Fitting a nanobody to a Paenibacillus helix-turn-helix protein

How does a binder hold a surface where oily and charged side chains lie side by side? The site on this helix-turn-helix protein from Paenibacillus mixes leucine, valine and isoleucine with glutamate and arginine, across helices and loops. Covering the oily groups is generally favorable, but covering a charge costs it water that a polar partner must replace.

The target sequence is: MTKDKNSTTTIDQDHPALLSAPIVLGRYLRKIREDKGYSYRQASDVTDISHSYIKNVENGIDPRSQKEIIIQTDKLQKFARGYEIPYETLLEKAGIVKKAQPEISDEERNVIFISRLEQLIEENSISILKLAKKTEISMEQITEILEGTAKASIEDIYSLAAALKVTPDYLAGYAADKKGFHPDTPELNELLSFINGAGVQLYGKPLSKEDKGKIIAAVKVIFSDASQRQMEEK

The starting nanobody is: QVQLVESGGGLVQPGGSLRLSCVDSRSILSGFVNNWYRQAPGKERELVAALRKRGKANYADSVKGRFTISRDNAKNTVYLQMRDLKPEDTAVYYCNLLNVDSGVLSPWGQGTQVTVSS

Structure prediction before any mutation:
Amino acid sequence: MTKDKNSTTTIDQDHPALLSAPIVLGRYLRKIREDKGYSYRQASDVTDISHSYIKNVENGIDPRSQKEIIIQTDKLQKFARGYEIPYETLLEKAGIVKKAQPEISDEERNVIFISRLEQLIEENSISILKLAKKTEISMEQITEILEGTAKASIEDIYSLAAALKVTPDYLAGYAADKKGFHPDTPELNELLSFINGAGVQLYGKPLSKEDKGKIIAAVKVIFSDASQRQMEEK
Amino acid sequence: QVQLVESGGGLVQPGGSLRLSCVDSRSILSGFVNNWYRQAPGKERELVAALRKRGKANYADSVKGRFTISRDNAKNTVYLQMRDLKPEDTAVYYCNLLNVDSGVLSPWGQGTQVTVSS
């Protein structure tokens, strides 16, 4: 790699930290294909994915909608098998699961949470008052969360995510994809089963039957409200 | 790649002040959370301040009330104004960017040394 004469200045198209998950995934897959010396047709042969879809995924943009392409997990499995790369790595690059890298700190995750919350409030054009009504979280508590002076509870995160049309894992900073890490599964039933499991703990102690019931009820309300809103918007 | 250059460190007596600068050659600061970290000898790097895209900031408890993070978009610079410096503030200070959507941090630069000694 030749450096230019100014070694403190690098012509850089984009750093991965500066890119969305679809773009990160696409560039990763392009790198793999090019390293193996595959044309798009050869890549299609080994993955059983159409060559035009492979090209679109590599570019990260759906040419019909002009929006970032959301890849399905069955396609990720085909890429993993065909390119002989770990499926888990593709899930991470796609933003479906959190990185297995050195963990970001709780403080960094909280900055991500607050930043995503602020961004989503703007994107939804929702006032703090309306958000408080939708979530049954007081305006004062929402304001304190945004200022960084109070930490959101798990229930708060679920309520806010539902009101803002994202998964709790995305909002909380564990996933890069707004859909989260289970795009092809009945998410409500699996979430309720996880919460209902005997091994679920809070502060090192198993949740009581009463507390599990409260959490399950809150989750059902959140998903019901989100589902109803999506139906009304169609 | 992202090119962030830290400067403004130095030797200062306890109670003194310094202003650190982090210059971005590509005018992209406003699209990301702008962070200051520090790493004292033998310790892990810790987040000191984060300036969110809308201009609000988060601070570590150890510096709250003494440090202020700000950004000047016209100069492509993020600042850390440090006041009432203490010996425990001695560290190499680094800036970087956080992509809120991906949750990924930009690469680390060389940093700038701050030394607080009597």

Numbering runs sequentially along each chain, not by an antibody scheme. All structures and binding effects here are computed, and none is measured. Each variant is built on, and compared with, the best design so far, called the baseline. Swaps are always in the binder.

Does pairing N58A with N99Y weaken or strengthen binding? Asn58, in CDR2, rests against the target's Val111, while Asn99, in CDR3, touches Ala17 and hydrogen-bonds to the backbone of Ala17 and Leu19. The pair weakens predicted binding and is dropped. The model cannot place this variant reliably. Lost backbone bonds or lost contact with Val111 could be responsible, but the swaps cannot be judged separately.

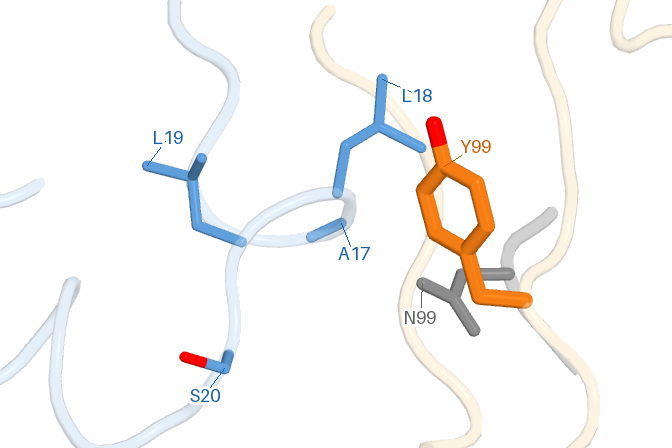
N99Y near the target's Ala17, Leu18 and Leu19, with the old side chain gray, the new one orange and target residues blue. The close-ups each come from a single predicted structure, whose polar contacts are dashed; only those that persist from model to model count as bonds in the text.

Can V104S be regarded as beneficial? Val104, in CDR3, lies against the target's Ala17. No, it is predicted to be inconsequential, and the baseline stands. Serine keeps that contact and adds a hydrogen bond to the Ala17 backbone. Elsewhere, the binder's Arg26 pairs with Asp14 and its Leu97 meets Leu18, while Asn99 stops nestling against Ala17. Gains and losses may simply cancel.

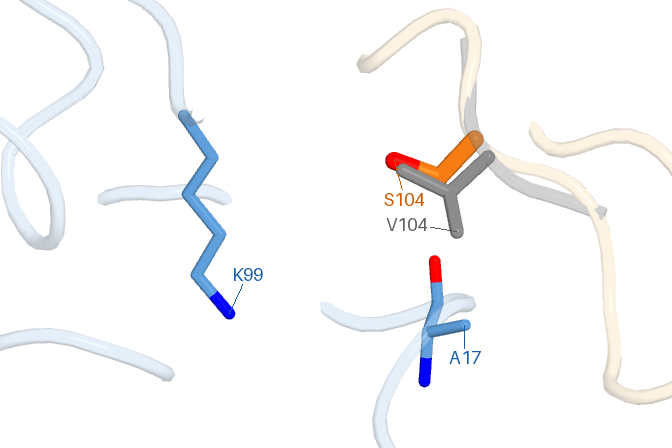
V104S with the target's Ala17 and Lys99.

Will L97R let the binder engage the target more strongly? Leu97, in CDR3, only grazes the target's Leu18. No, less strongly in the prediction, so leucine stays. No dependable binding geometry emerges. A charge may be unwelcome beside oily Leu18, though so faint an original contact explains little.

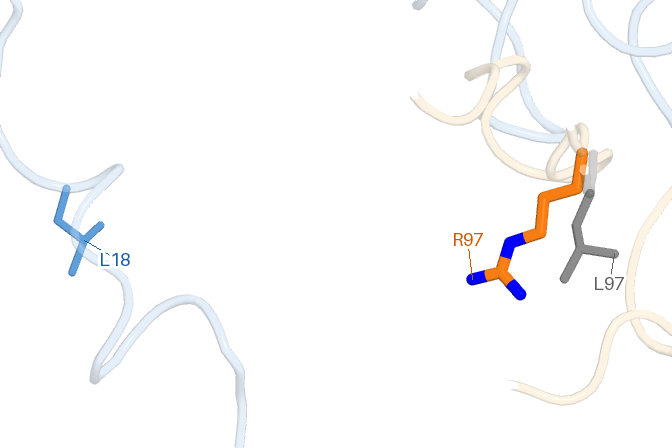
L97R beside the target's Leu18.

What does L98F do to binding? Leu98, also in CDR3, sits against the target's Ile112. The swap weakens modelled binding and is set aside, with the binder's placement left uncertain. Phenylalanine is oily too, so the trouble may be the shape of its rigid ring.

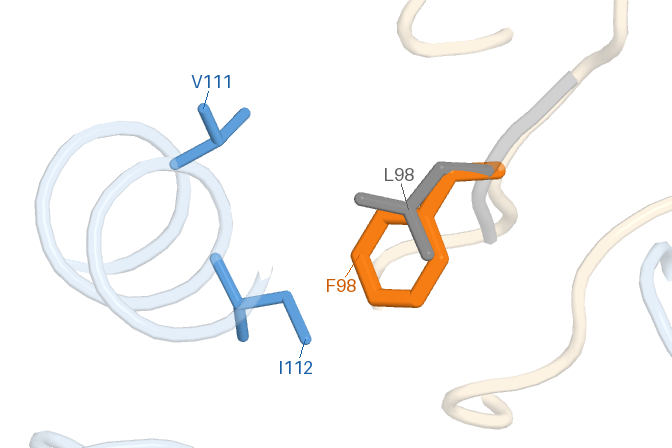
L98F, laid onto the earlier design's pose, with the target's Val111 and Ile112.

Do V100I and P107D together benefit engagement? In CDR3, Val100 contacts the target's Ser115 and Arg116, bonding to the latter through its own backbone, and Pro107 leans on His15. No, the computed effect is negligible, and neither is kept. Ile100 retains Ser115 and the backbone bond but no longer packs against Arg116. Asp107 finds no lasting partner, and the binder's Asp101 loses its bond to Gln119. These lost contacts may matter little, or the swaps may offset each other.

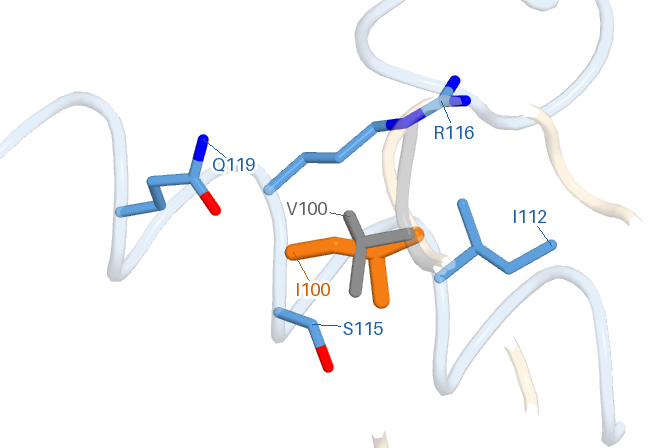
V100I among the target's Ile112, Ser115, Arg116 and Gln119.

Will N58Y give a stronger hold? The asparagine it replaces touches the target's Val111. No, a weaker hold is expected, and the baseline is unchanged. The model settles on no trustworthy arrangement. Tyrosine may be too bulky here, though size would not explain the earlier variant that had alanine here alongside N99Y.

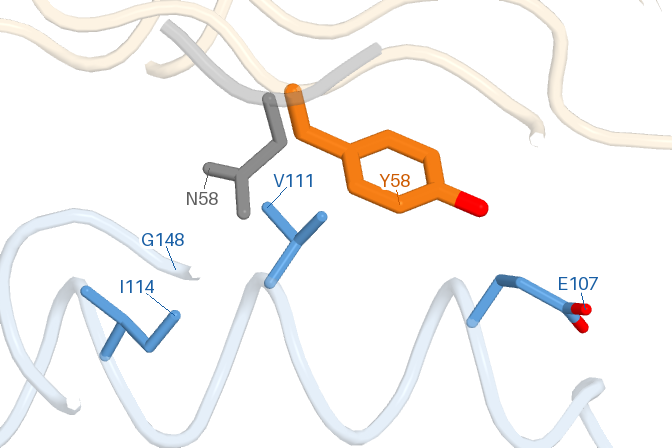
N58Y with the target's Glu107, Val111 and Ile114.

Does combining N58D with L98T weaken or strengthen binding? The original residues cover neighbors on a target helix, Val111 and Ile112 respectively. The combination weakens predicted binding and is discarded. How it docks is unclear. Aspartate brings negative charge toward an acidic region, and threonine offers less reach than leucine, so either or both could be at fault.

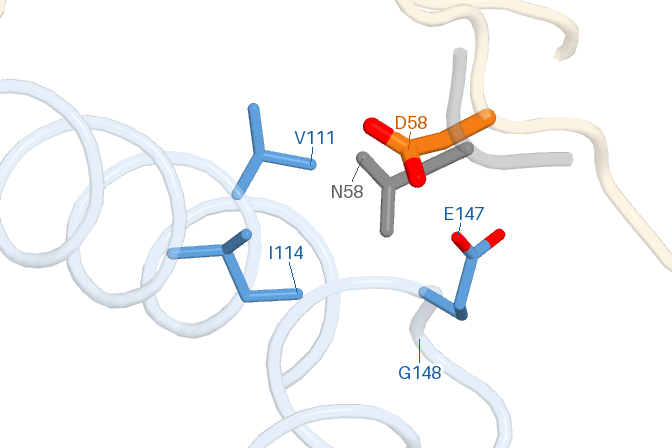
N58D with the target's Val111, Ile114 and Glu147.

Is R52G beneficial for engagement? Arg52, in CDR2, lies along the target's Ile114, Ser115 and Glu118, forms a salt bridge with Glu118, and hydrogen-bonds to the Leu146 backbone. No, it is predicted to be detrimental, and arginine remains. The variant has no convincing placement. Glycine supplies neither a hydrocarbon stem nor a charged tip, and it may also loosen the loop.

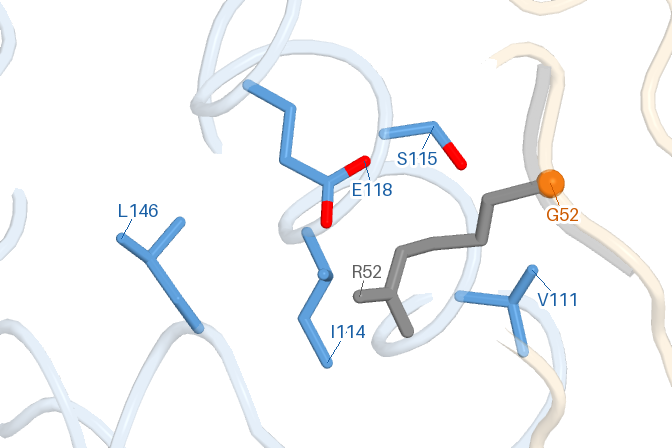
R52G with the target's Ile114, Ser115, Glu118 and Leu146.

Will K53P with G103M let the binder engage more strongly? Lys53, in CDR2, hydrogen-bonds to the target's Gln119, while Gly103, in CDR3, just brushes Ile112 and Arg116. Yes, far more strongly by the computation, and this becomes the baseline. Met103 fits against Ile112, Arg116 and the loop from Gly173 to Ala176. Pro53 only skims Ser115, the binder's Arg52 gains contact with Val111, and both Lys53's and Asp101's bonds to Gln119 disappear. A flexible, oily methionine filling vacant space is a plausible explanation, but proline may help by stiffening CDR2, and neither swap is tested alone.

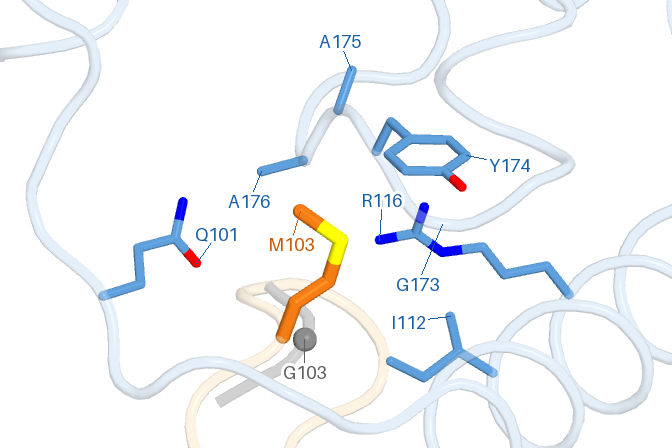
G103M with the target's Ile112, Arg116 and Gly173 through Ala176.

Does L98R weaken or strengthen binding? Leu98 still rests on the target's Ile112. The swap strengthens predicted binding and joins the baseline. Arginine keeps the Ile112 contact and adds a salt bridge to Glu108. The binder shifts, bringing its Leu47 against Glu108 and letting its Asp101 bond to Tyr170. A long, pliable stem with a positive tip probably serves both the oily and the acidic neighbor, which phenylalanine and threonine cannot do.

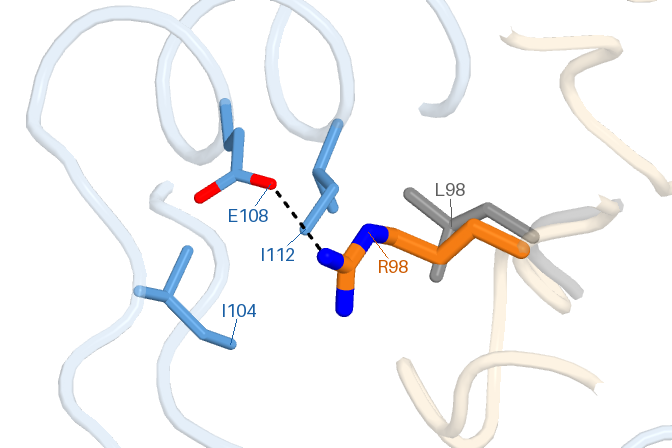
L98R, with the old binder laid onto the new pose, near the target's Glu108 and Ile112.

Can D101F be considered beneficial? Asp101, in CDR3, hydrogen-bonds to the target's Tyr170 and, through its backbone, to Arg116. No, it is highly detrimental in the model and is rejected. No reliable complex is found. Phenylalanine cannot replace the side-chain hydrogen bond, and its bulk may disturb the loop's hold on Arg116.

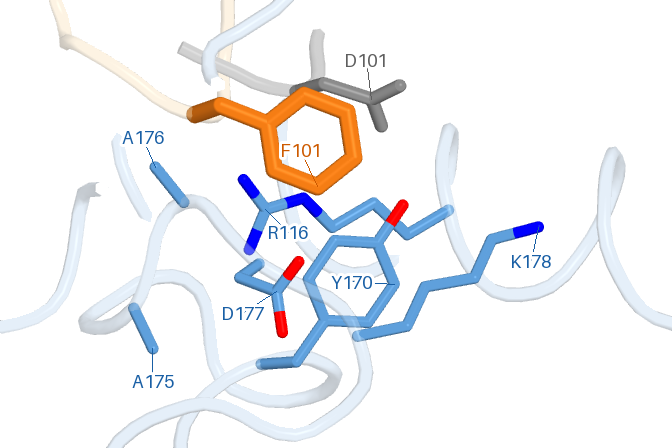
D101F, laid onto the earlier design's pose, with the target's Arg116, Tyr170 and Ala176.

Will S102Y tighten the binder's hold? Ser102, in CDR3, makes only glancing contact with the target's Leu19, Arg116 and Ala176. No, the predicted hold is far weaker, so serine stays. Tyrosine meets Ser20 and hydrogen-bonds to Glu68, but the binder moves, its Pro107 leaving His15 and its Arg26 pairing with Asp12. The ring may be accommodated only at the expense of the overall fit, so new contacts need not mean progress.

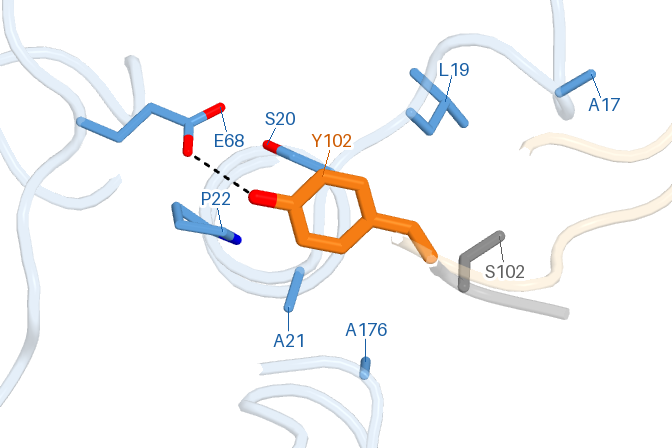
S102Y with the target's Leu19, Ser20, Glu68 and Ala176.

Which way does R54S move binding? Arg54, in CDR2, lies against the target's Glu118 and forms a salt bridge with Glu122. The swap strengthens computed binding and is carried forward. Serine gives up the bridge and hydrogen-bonds to Glu118. An exposed salt bridge can be worth little in water, and a short side chain may be cheaper to hold still, although the contacts alone do not settle the reason.

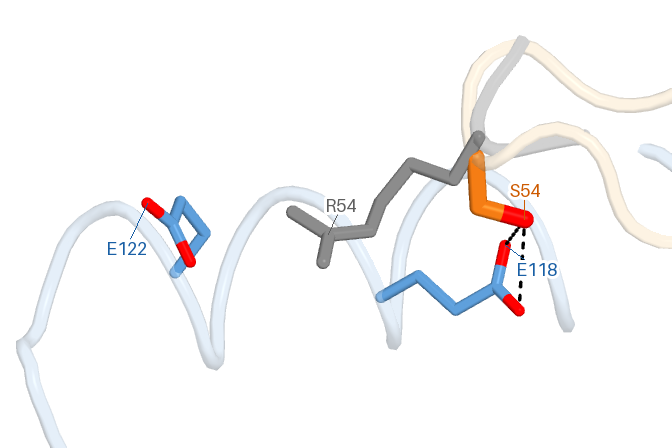
R54S with the target's Glu118 and Glu122.

Is F32K a benefit to engagement? Phe32, in CDR1, touches the target's Leu18. No, it is predicted to make little difference and is not adopted. Lysine makes no persistent contact with the target, suggesting that the ring's contribution is dispensable.

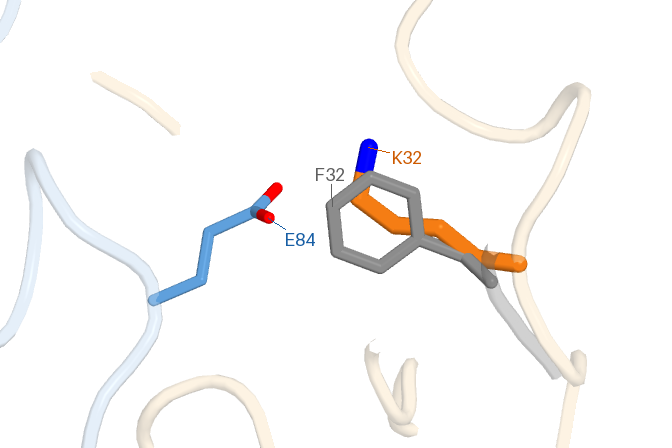
F32K, with the old binder laid onto the new pose, and the target's Glu84.

Which design comes out best? It carries K53P, R54S, L98R and G103M, and is predicted to bind far better than the start, with a confidently modelled interface.

Its sequence is: QVQLVESGGGLVQPGGSLRLSCVDSRSILSGFVNNWYRQAPGKERELVAALRPSGKANYADSVKGRFTISRDNAKNTVYLQMRDLKPEDTAVYYCNLRNVDSMVLSPWGQGTQVTVSS

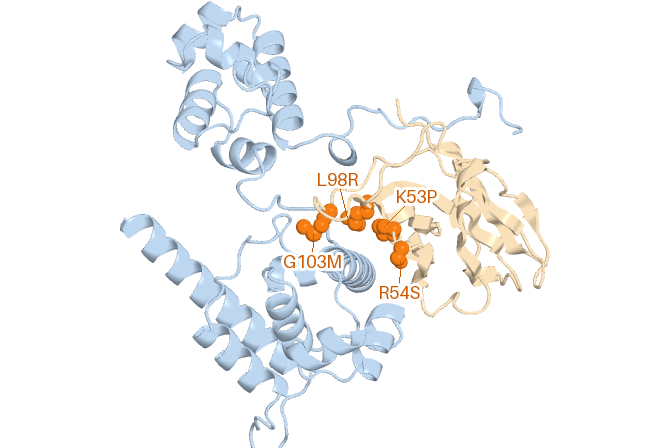
The whole final complex, with the target pale blue, the binder pale orange and side chains that differ from the start as orange spheres.

What does this target want from a binder? The predictions favor covering its helix from Glu108 to Glu118 with side chains that match both oily and charged groups. Binder Arg98 spans Ile112 and Glu108, while Arg52 runs along Val111, Ile114 and Ser115 and pairs with Glu118. They favor a small polar residue at 54, aspartate at 101 for Tyr170, and the backbone bonds from 100 and 101 to Arg116. Methionine at 103, between Ile112 and the target's Gly173 to Ala176 loop, is favored together with proline at 53. Asparagine is the safest choice seen at 58. The binder's N-terminal residues also meet the target around Ile11, but no swap tests their value.

The predictions argue against the aromatic rings tried at 58, 98, 101 and 102, against arginine at 97, and against stripping the side chain from 52. Positions 32 and 104 appear more forgiving, each accepting a polar replacement with little computed change.